Biochemist: How does a binder grip a surface crowded with charges that must shed water when covered? Our site, on the regulator of G-protein signaling RGS-2 from Caenorhabditis elegans, mixes acidic side chains with an arginine and some nonpolar residues. The binder is a nanobody, numbered sequentially rather than by an antibody scheme.

The target is: MRLLTCDCTFMGQKHSGSVSVEKKNQENDGPPTYEIVFGWSQSFENLMKHRAGQKYFAEFLKGEYSDENILFWQACEELKREKNAEKIEEKARIIYEDFISILSPKEVSLDSRVREIVNTNMGRPSASTFDEAQNQIYTLMQRDSYPRFLASNIYKTVMGTFGIKEEAV

The starting nanobody is: EVQLLESGGGEVQPGGSLRLSCAASGFNFRVYGMSWYRQAPGKQREWVSTILLRGTTYYAESVKGRFTISRDNAKNTLYLQMSSLRAEDTAVYYCAKNGSMDPRLISRESAIDYWGQGTLVTVKP

Modelled complex:
Amino acid sequence: MRLLTCDCTFMGQKHSGSVSVEKKNQENDGPPTYEIVFGWSQSFENLMKHRAGQKYFAEFLKGEYSDENILFWQACEELKREKNAEKIEEKARIIYEDFISILSPKEVSLDSRVREIVNTNMGRPSASTFDEAQNQIYTLMQRDSYPRFLASNIYKTVMGTFGIKEEAV
Amino acid sequence: EVQLLESGGGEVQPGGSLRLSCAASGFNFRVYGMSWYRQAPGKQREWVSTILLRGTTYYAESVKGRFTISRDNAKNTLYLQMSSLRAEDTAVYYCAKNGSMDPRLISRESAIDYWGQGTLVTVKP
């Protein structure tokens, strides 16, 4: 049973009971199999739920100078898992400065209505502060970047590494 | 309790320099923007400079090139280095904590949730 994935820092036999808990969904955290990598082409949800899928997609977006979108999305996922109210406020402020502020070099593109929702939520930040913005960015990536990722050399190389490439030219 | 304690004010000759400090406590300094404001006698308080949590700085046009805002997150301290001082720089200078993250409010008092007591800077005629 492998817990390693490309983007997970796996520390050897760390999987022995160290606190972390039960890895209830090892398919999303482990090394990708052929079926998993092929599944990335079937839906954006499949790509984004797997840690290695996010890693390769981020690599693709970095090559297009647009990786702020996946970085923002990931930061929002981390915020949702935070339970400490003080840390929630801190993470929300960092996310806002890095991705929401029109002054940020990594600003994500948001409709003005969604931006105003975020600005209002920052009065009392919560784990859901960025949910509408996160959904808008997810949809943007799904419609715009995801098809180009599937046609990219990055995805084709990963398919060749973990399975047989069946496509004829 | 949030506290902002300014120091470093005093008298100076035209063309001189001063460094203001603001010791901050009672909040996580490193994740807030911080500002300097000033109020000359008989005038409205005006924005001088802001530094954001990642270190980006903004200045009022009247002080650009002469004043430098900085922060030391390890010491929870905000600074204002003032040089080439002029008589019109005479004012009480206030340290301010930016509660709002909205960049449209950077130079507006509505972005500020806590103020220091102020430190007087006098530039002799």

Structural biologist: All structures and rankings here are computed, and no experiment supports them. Each variant is compared with its parent, the best design so far.

Biochemist: The first variant carries G33Y, R54Y, N98D and M101L. What do the original residues touch?

Structural biologist: Binder Gly33 has no lasting contact, and Asn98 grazes target Arg93. Arg54 meets target Glu97 and forms a salt bridge with target Asp98, while Met101 rests on target Arg93, Tyr96 and Glu97. The variant ranks better and becomes the parent. Tyr33 lies against target Glu97 and hydrogen-bonds to it. Tyr54 covers both acids and hydrogen-bonds to target Asp98. Binder Leu101 and Leu52 let go of Glu97, Arg104 reaches target Ile102, and binder Asp98 still only grazes Arg93. Tyrosine can cover a carboxylate while replacing a lost water bond, which may explain the gain, though no mutation is isolated.

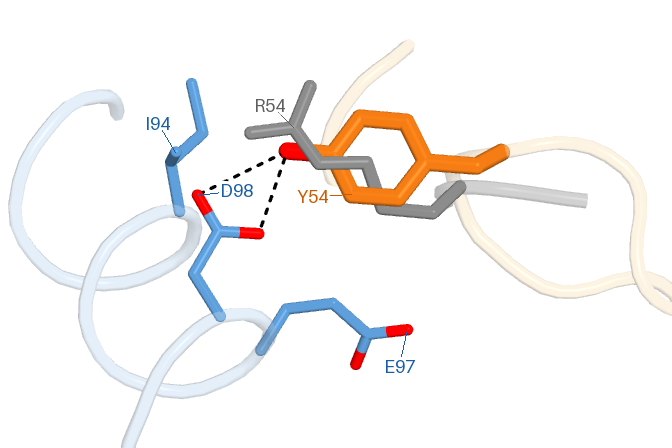
R54Y, with the old side chain gray, the new one orange, and target Ile94, Glu97 and Asp98 blue. In every panel, a dashed line is a polar contact in that particular model; only those that persist from model to model count as bonds in the text.

Biochemist: What about N28S, V31L, Y33W and R104D?

Structural biologist: In the parent, Asn28 skims target Glu90, Val31 sits on target Arg93 and Ile94, Tyr33 holds Glu97, and Arg104 touches Ile102. This ranks far worse, and no reliable pose emerges. Tryptophan is bulkier than tyrosine and lacks its hydroxyl, one plausible cause among several.

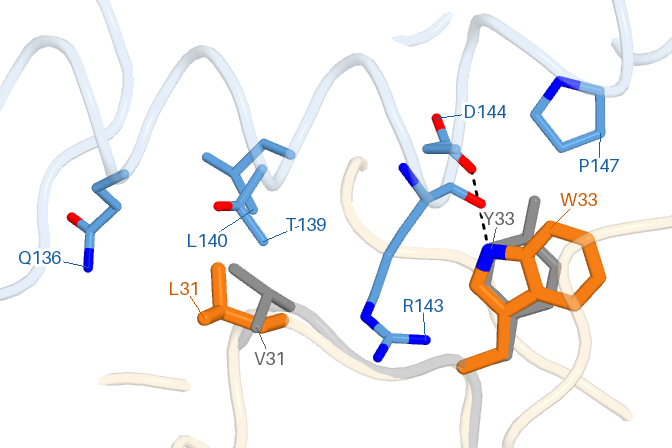
V31L and Y33W, with the old binder overlaid on the new pose, near target Gln136, Leu140 and Arg143.

Biochemist: And R30N, Y32D, Y54V and G99W?

Structural biologist: Binder Arg30 pairs with target Glu90, Tyr32 hydrogen-bonds to target Glu89 and leans on Arg93, Tyr54 covers target Glu97 and Asp98, and Gly99 brushes Arg93. Again the ranking is far worse, with the binder's placement uncertain. Removing partners for the target's acids while adding an acid probably hurts, and tryptophan may not fit where glycine does.

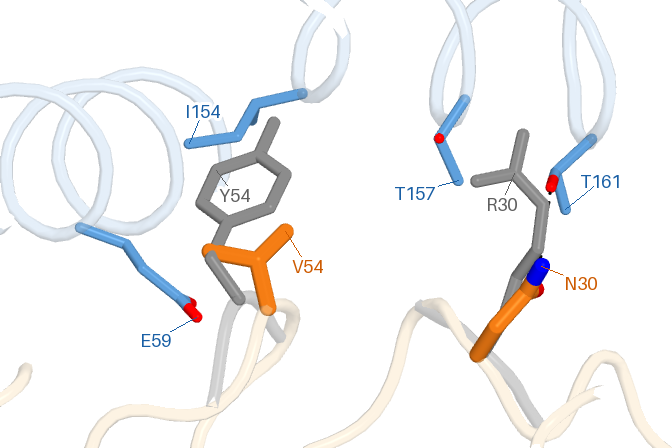
Y54V and R30N, with the old binder overlaid on the new pose, near target Glu59, Ile154 and Thr157.

Biochemist: How do R30K, Y54R, D98N and D102L fare?

Structural biologist: Binder Arg30 and Tyr54 hold those same acids, binder Asp98 grazes target Arg93, and Asp102 has no regular partner. The combination ranks worse. Lys30 and Arg54 form salt bridges with target Glu90 and Asp98 respectively, and Leu102 just reaches target Tyr96 and Asn119. Binder Asn28 gains a hydrogen bond to Glu90, but Arg104 leaves Ile102. Lost packing may outweigh the new polar contacts.

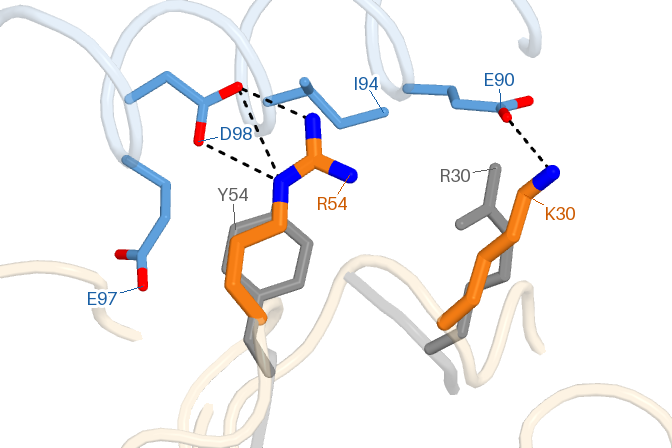
Y54R and R30K beside target Glu90, Ile94, Glu97 and Asp98.

Biochemist: Take Y33N, Y54R, L101F and S107R.

Structural biologist: The parent's two tyrosines cover target Glu97 and Asp98, its Leu101 rests on Arg93 and Tyr96, and its Ser107 makes no lasting contact. This one ranks far worse and has no trustworthy pose. Asparagine may be too short to replace Tyr33, or phenylalanine too bulky for position 101.

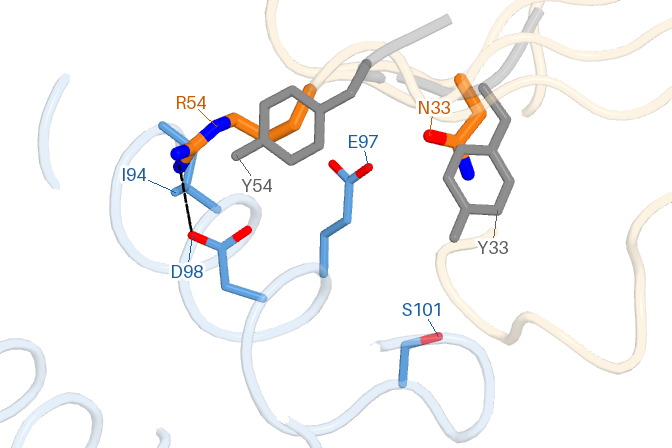
Y54R and Y33N with target Ile94, Glu97, Asp98 and Ser101.

Biochemist: Suppose Y33N and Y54R come with T56K and S107P instead.

Structural biologist: The same tyrosine contacts are at stake, while binder Thr56 and Ser107 have no steady partners. It also ranks far worse, leaving the pose unresolved. With Leu101 intact, suspicion falls on the shared tyrosine replacements, although proline could distort CDR3.

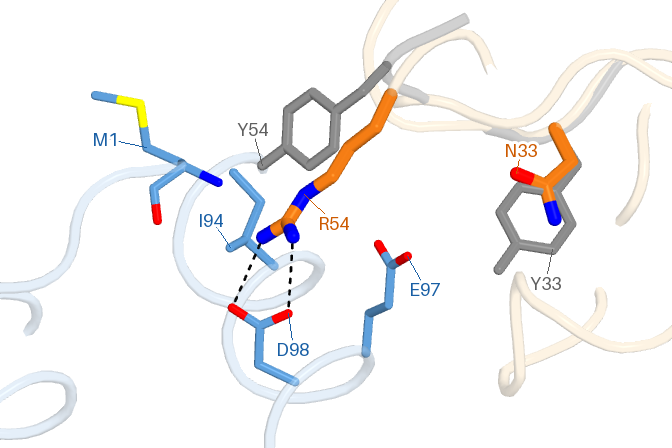
Y54R and Y33N, with the old binder overlaid on the new pose, near target Ile94, Glu97 and Asp98.

Biochemist: What happens with R30K, V31I, R108D and I112V?

Structural biologist: Binder Arg30 pairs with Glu90, and Val31 touches Arg93 and Ile94, with a backbone hydrogen bond to Arg93. Arg108 and Ile112, in CDR3, make no persistent contact. The variant ranks slightly better and is carried forward. Lys30 keeps the salt bridge. Ile31 keeps the backbone bond and now lies across target Glu89, Glu90 and Arg93. Its extra carbon may suit the nonpolar stems of those charged residues, but the small gain belongs to the whole set.

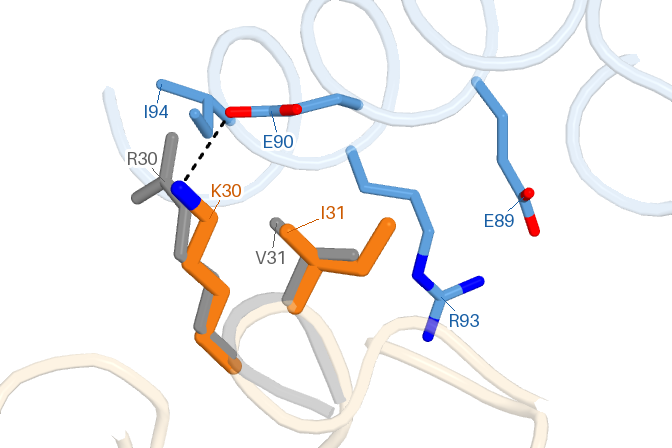
V31I and R30K beside target Glu89, Glu90, Arg93 and Ile94.

Biochemist: And D98N with S107R?

Structural biologist: Binder Asp98 only brushes target Arg93, and Ser107 has no stable contact. The pair ranks better, giving a new parent. Asn98 is just as peripheral and Arg107 finds no steady partner, so contacts don't explain the result. Both mutations make the binder more positive, which might help near an acidic site.

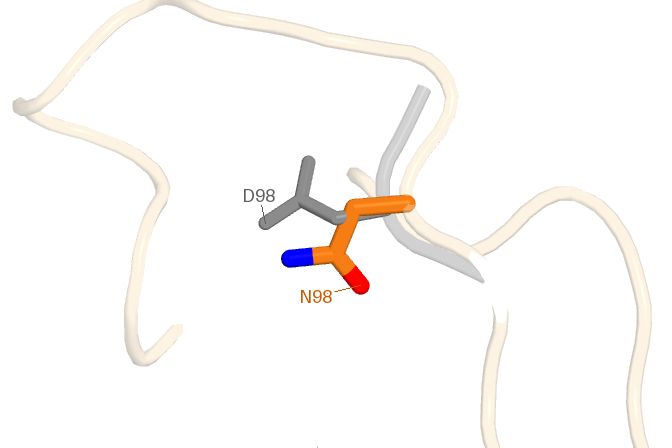
D98N, with no target residue close enough to be drawn.

Biochemist: What if Y54R and L101M restore two starting residues?

Structural biologist: Binder Tyr54 covers target Glu97 and Asp98, and Leu101 sits on Arg93 and Tyr96. The ranking is about the same, so the parent stays. Arg54 forms a salt bridge with target Asp98, and Met101 additionally reaches Glu97. Two parent contacts disappear: Asn28's hydrogen bond to target Glu90 and Arg104's salt bridge with target Glu116. Gains and losses may cancel.

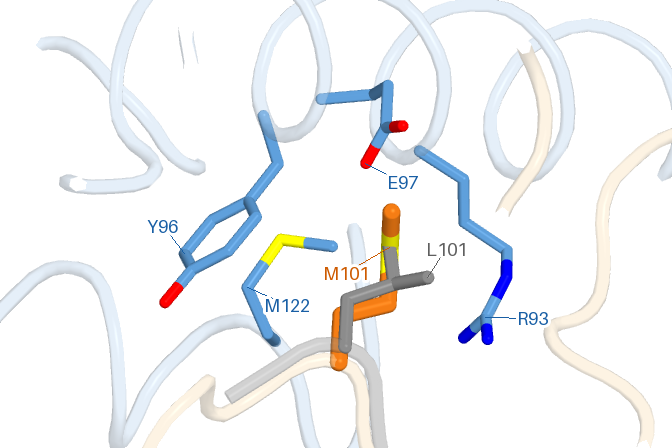
L101M among target Arg93, Tyr96, Glu97 and Met122.

Biochemist: How about I31L and L101F?

Structural biologist: Binder Ile31 spans Glu89, Glu90 and Arg93, while Leu101 meets Arg93 and Tyr96. These rank far worse, without a dependable pose. Both positions stay hydrophobic, so shape around target Arg93 is the likely issue. Each mutation has appeared in another poorly ranked variant, but neither is tested alone.

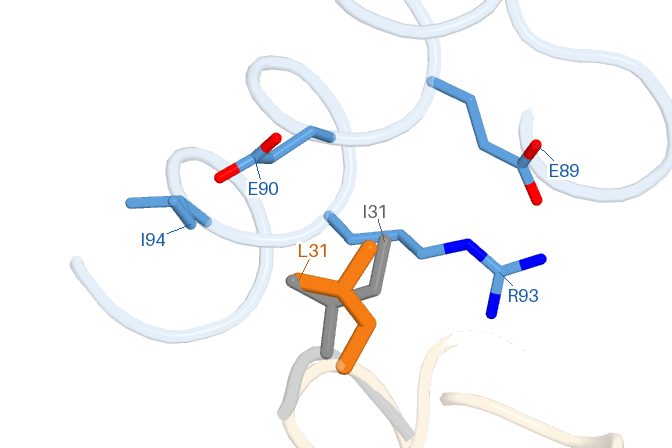
I31L beside target Glu89, Glu90, Arg93 and Ile94.

Biochemist: Consider I31V, Y54R, L101M and P103V.

Structural biologist: The first three binder positions contact the target's helical stretch from Glu89 to Asp98. Pro103 nestles against the target loop at Ser101, Ile102 and Leu103. The result ranks worse. Val103 loses Ser101, and Val31 trades Glu89 for Ile94. Met101 adds Glu97, while Arg54 pairs with target Asp98 but also approaches the like-charged target Arg2. Since Y54R and L101M together are tolerated, the valines look more suspect, perhaps because proline's ring shapes CDR3.

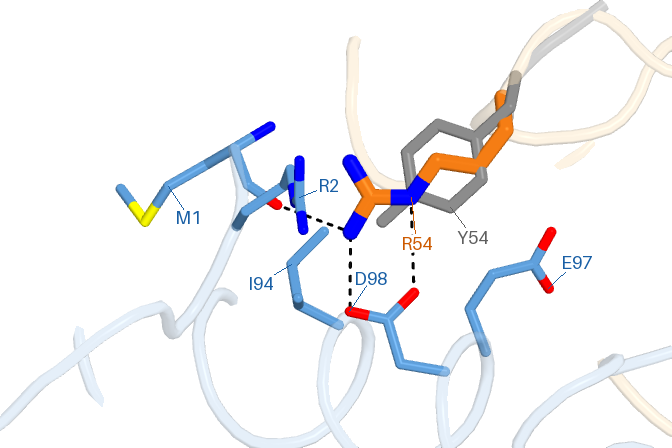
Y54R with target Met1, Arg2, Glu97 and Asp98.

Biochemist: And I31V and Y54R alongside P103I and V112I?

Structural biologist: Binder Ile31 and Tyr54 sit on that helical stretch, Pro103 meets the loop, and Val112 has no consistent contact. Here the variant ranks far worse, and the prediction cannot place it reliably. A larger branched residue may disturb the fit that proline provides, though the other mutations could contribute.

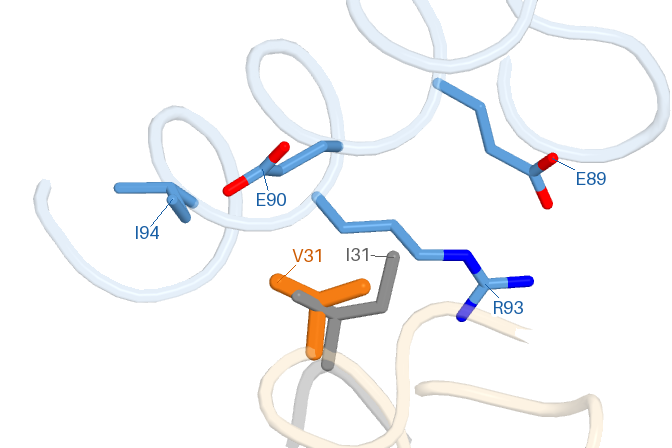
I31V near target Glu89, Glu90, Arg93 and Ile94.

Biochemist: What do K30R, I31V, Y33N and Y54R do?

Structural biologist: The parent's Lys30 pairs with Glu90, Ile31 lies beside it, and Tyr33 and Tyr54 hydrogen-bond to target Glu97 and Asp98 respectively. This set ranks far worse and yields no convincing pose. Every variant with Asn33 has behaved this way, suggesting that Tyr33's reach and ring matter.

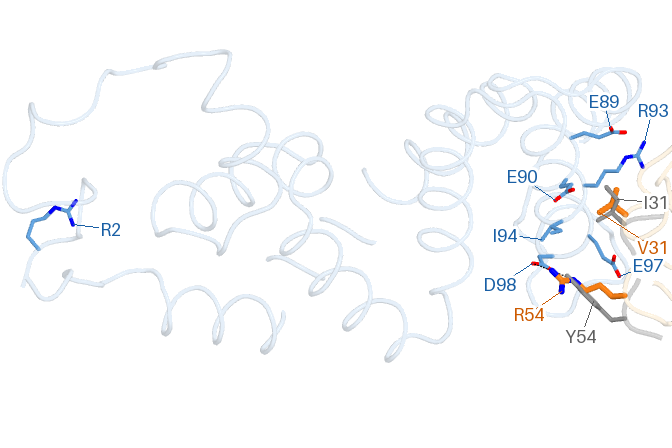
Y54R and I31V with target Glu90, Arg93, Glu97 and Asp98.

Biochemist: Then K30R, I31V, Y54R and L101M?

Structural biologist: Binder Lys30, Ile31 and Tyr54 start with those same contacts, and Leu101 rests on Arg93 and Tyr96. It ranks about level with the parent, which is kept. Arg30 only skims Glu90 and Ile94, Val31 retains the backbone bond to Arg93, Arg54 pairs with target Asp98 and touches target Met11, and Met101 adds Glu97. Binder Leu53 also gains a backbone hydrogen bond to Glu97. The preceding variant shares three of these mutations, which strengthens the inference that Y33N does the damage there.

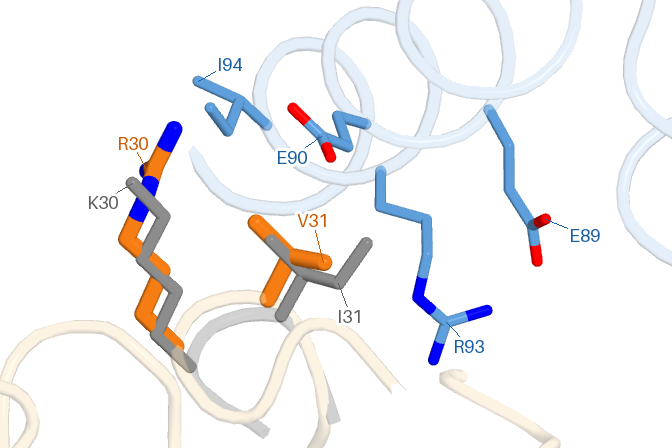
I31V and K30R beside target Glu89, Glu90, Arg93 and Ile94.

Biochemist: What about Y54D with R104K?

Structural biologist: Binder Tyr54 covers target Glu97 and Asp98, and Arg104 forms its salt bridge with Glu116. The pair ranks far worse. Asp54 puts a negative charge near Glu97, and Lys104 holds no steady contact. Binder Tyr33 also stops packing against Glu97, and Asn28 loses its bond to Glu90. Repulsion and lysine's shorter reach are both plausible causes.

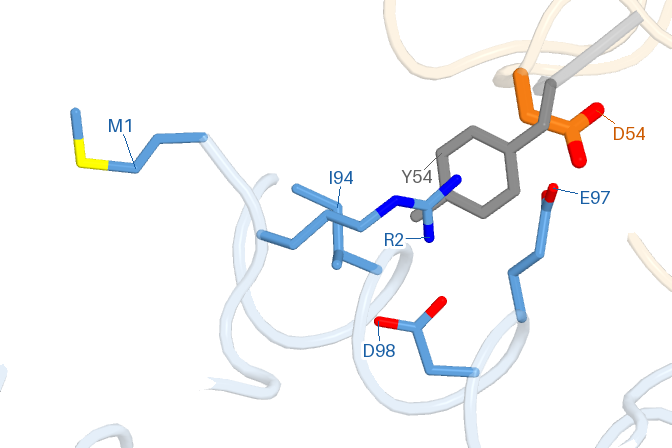
Y54D with target Arg2, Ile94, Glu97 and Asp98.

Biochemist: And Y33K with Y58M?

Structural biologist: Binder Tyr33 holds target Glu97, while Tyr58 leans on target Leu103. Far worse is how this ranks, with no credible pose. Lysine could in principle pair with glutamate, so charge alone may not replace the tyrosine, but the change at position 58 could also be responsible.

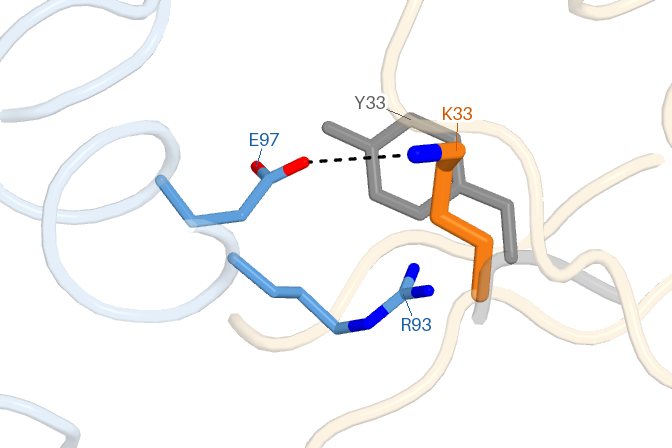
Y33K near target Arg93 and Glu97.

Biochemist: How do Y32R, L53H, Y54A and Y58I compare?

Structural biologist: In the parent, Tyr32 contacts target Glu89 and Arg93, Leu53 touches Glu97, Tyr54 covers target Glu97 and Asp98, and Tyr58 meets Leu103. The variant ranks far worse, and its placement is unreliable. Removing three aromatic rings probably strips away too much packing, and Arg32 might repel target Arg93.

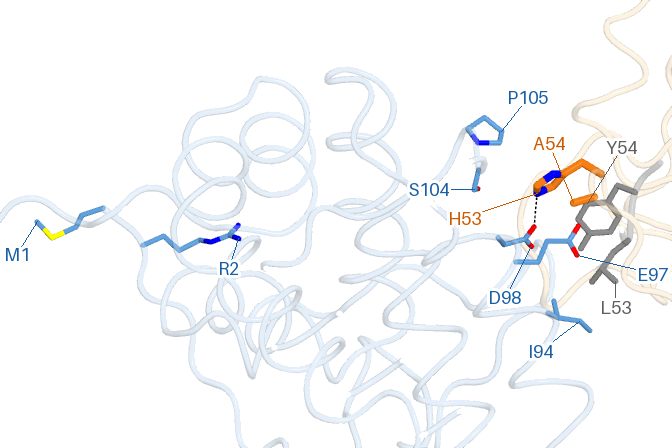
Y54A and L53H with target Ile94, Glu97 and Asp98.

Biochemist: Which design comes out best overall?

Structural biologist: The parent formed by adding D98N and S107R. It ranks far better than the start and has a confident predicted interface. It carries R30K, V31I, G33Y, R54Y, M101L, S107R, R108D and I112V, with binder position 98 back at asparagine.

Its sequence is: EVQLLESGGGEVQPGGSLRLSCAASGFNFKIYYMSWYRQAPGKQREWVSTILLYGTTYYAESVKGRFTISRDNAKNTLYLQMSSLRAEDTAVYYCAKNGSLDPRLIRDESAVDYWGQGTLVTVKP

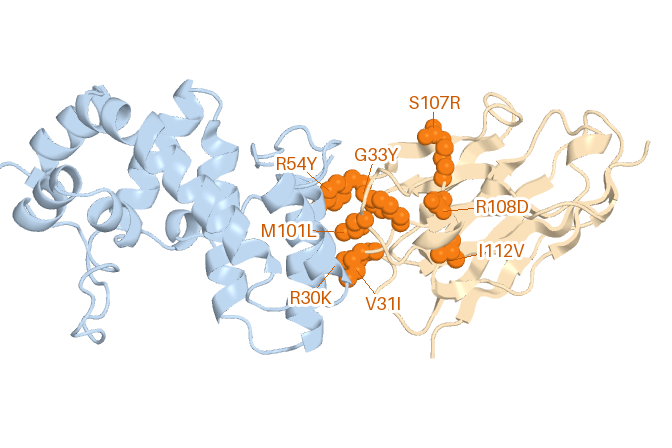
The whole final complex, with the target pale blue, the binder pale orange, and side chains that differ from the start as orange spheres.

Biochemist: So what does this target want from a binder?

Structural biologist: The predictions favor side chains that both cover its acids and hydrogen-bond to them. Binder Tyr33 on target Glu97 is the best-supported case, alongside Tyr32 on Glu89 and Tyr54 on target Asp98. Arginine can also serve at 54, at least with Met101. Around target Arg93, they favor aliphatic residues of suitable shape: isoleucine or valine at binder position 31, and leucine or methionine at 101. Binder Pro103 and Tyr58 cover the target's nonpolar loop, while Lys30 and Arg104 pair with target Glu90 and Glu116.

They argue against replacing binder Tyr33 or Pro103, putting an acid at 54, combining Leu31 with Phe101, or removing several interface tyrosines together. Because the mutations come in groups, each preference remains an inference.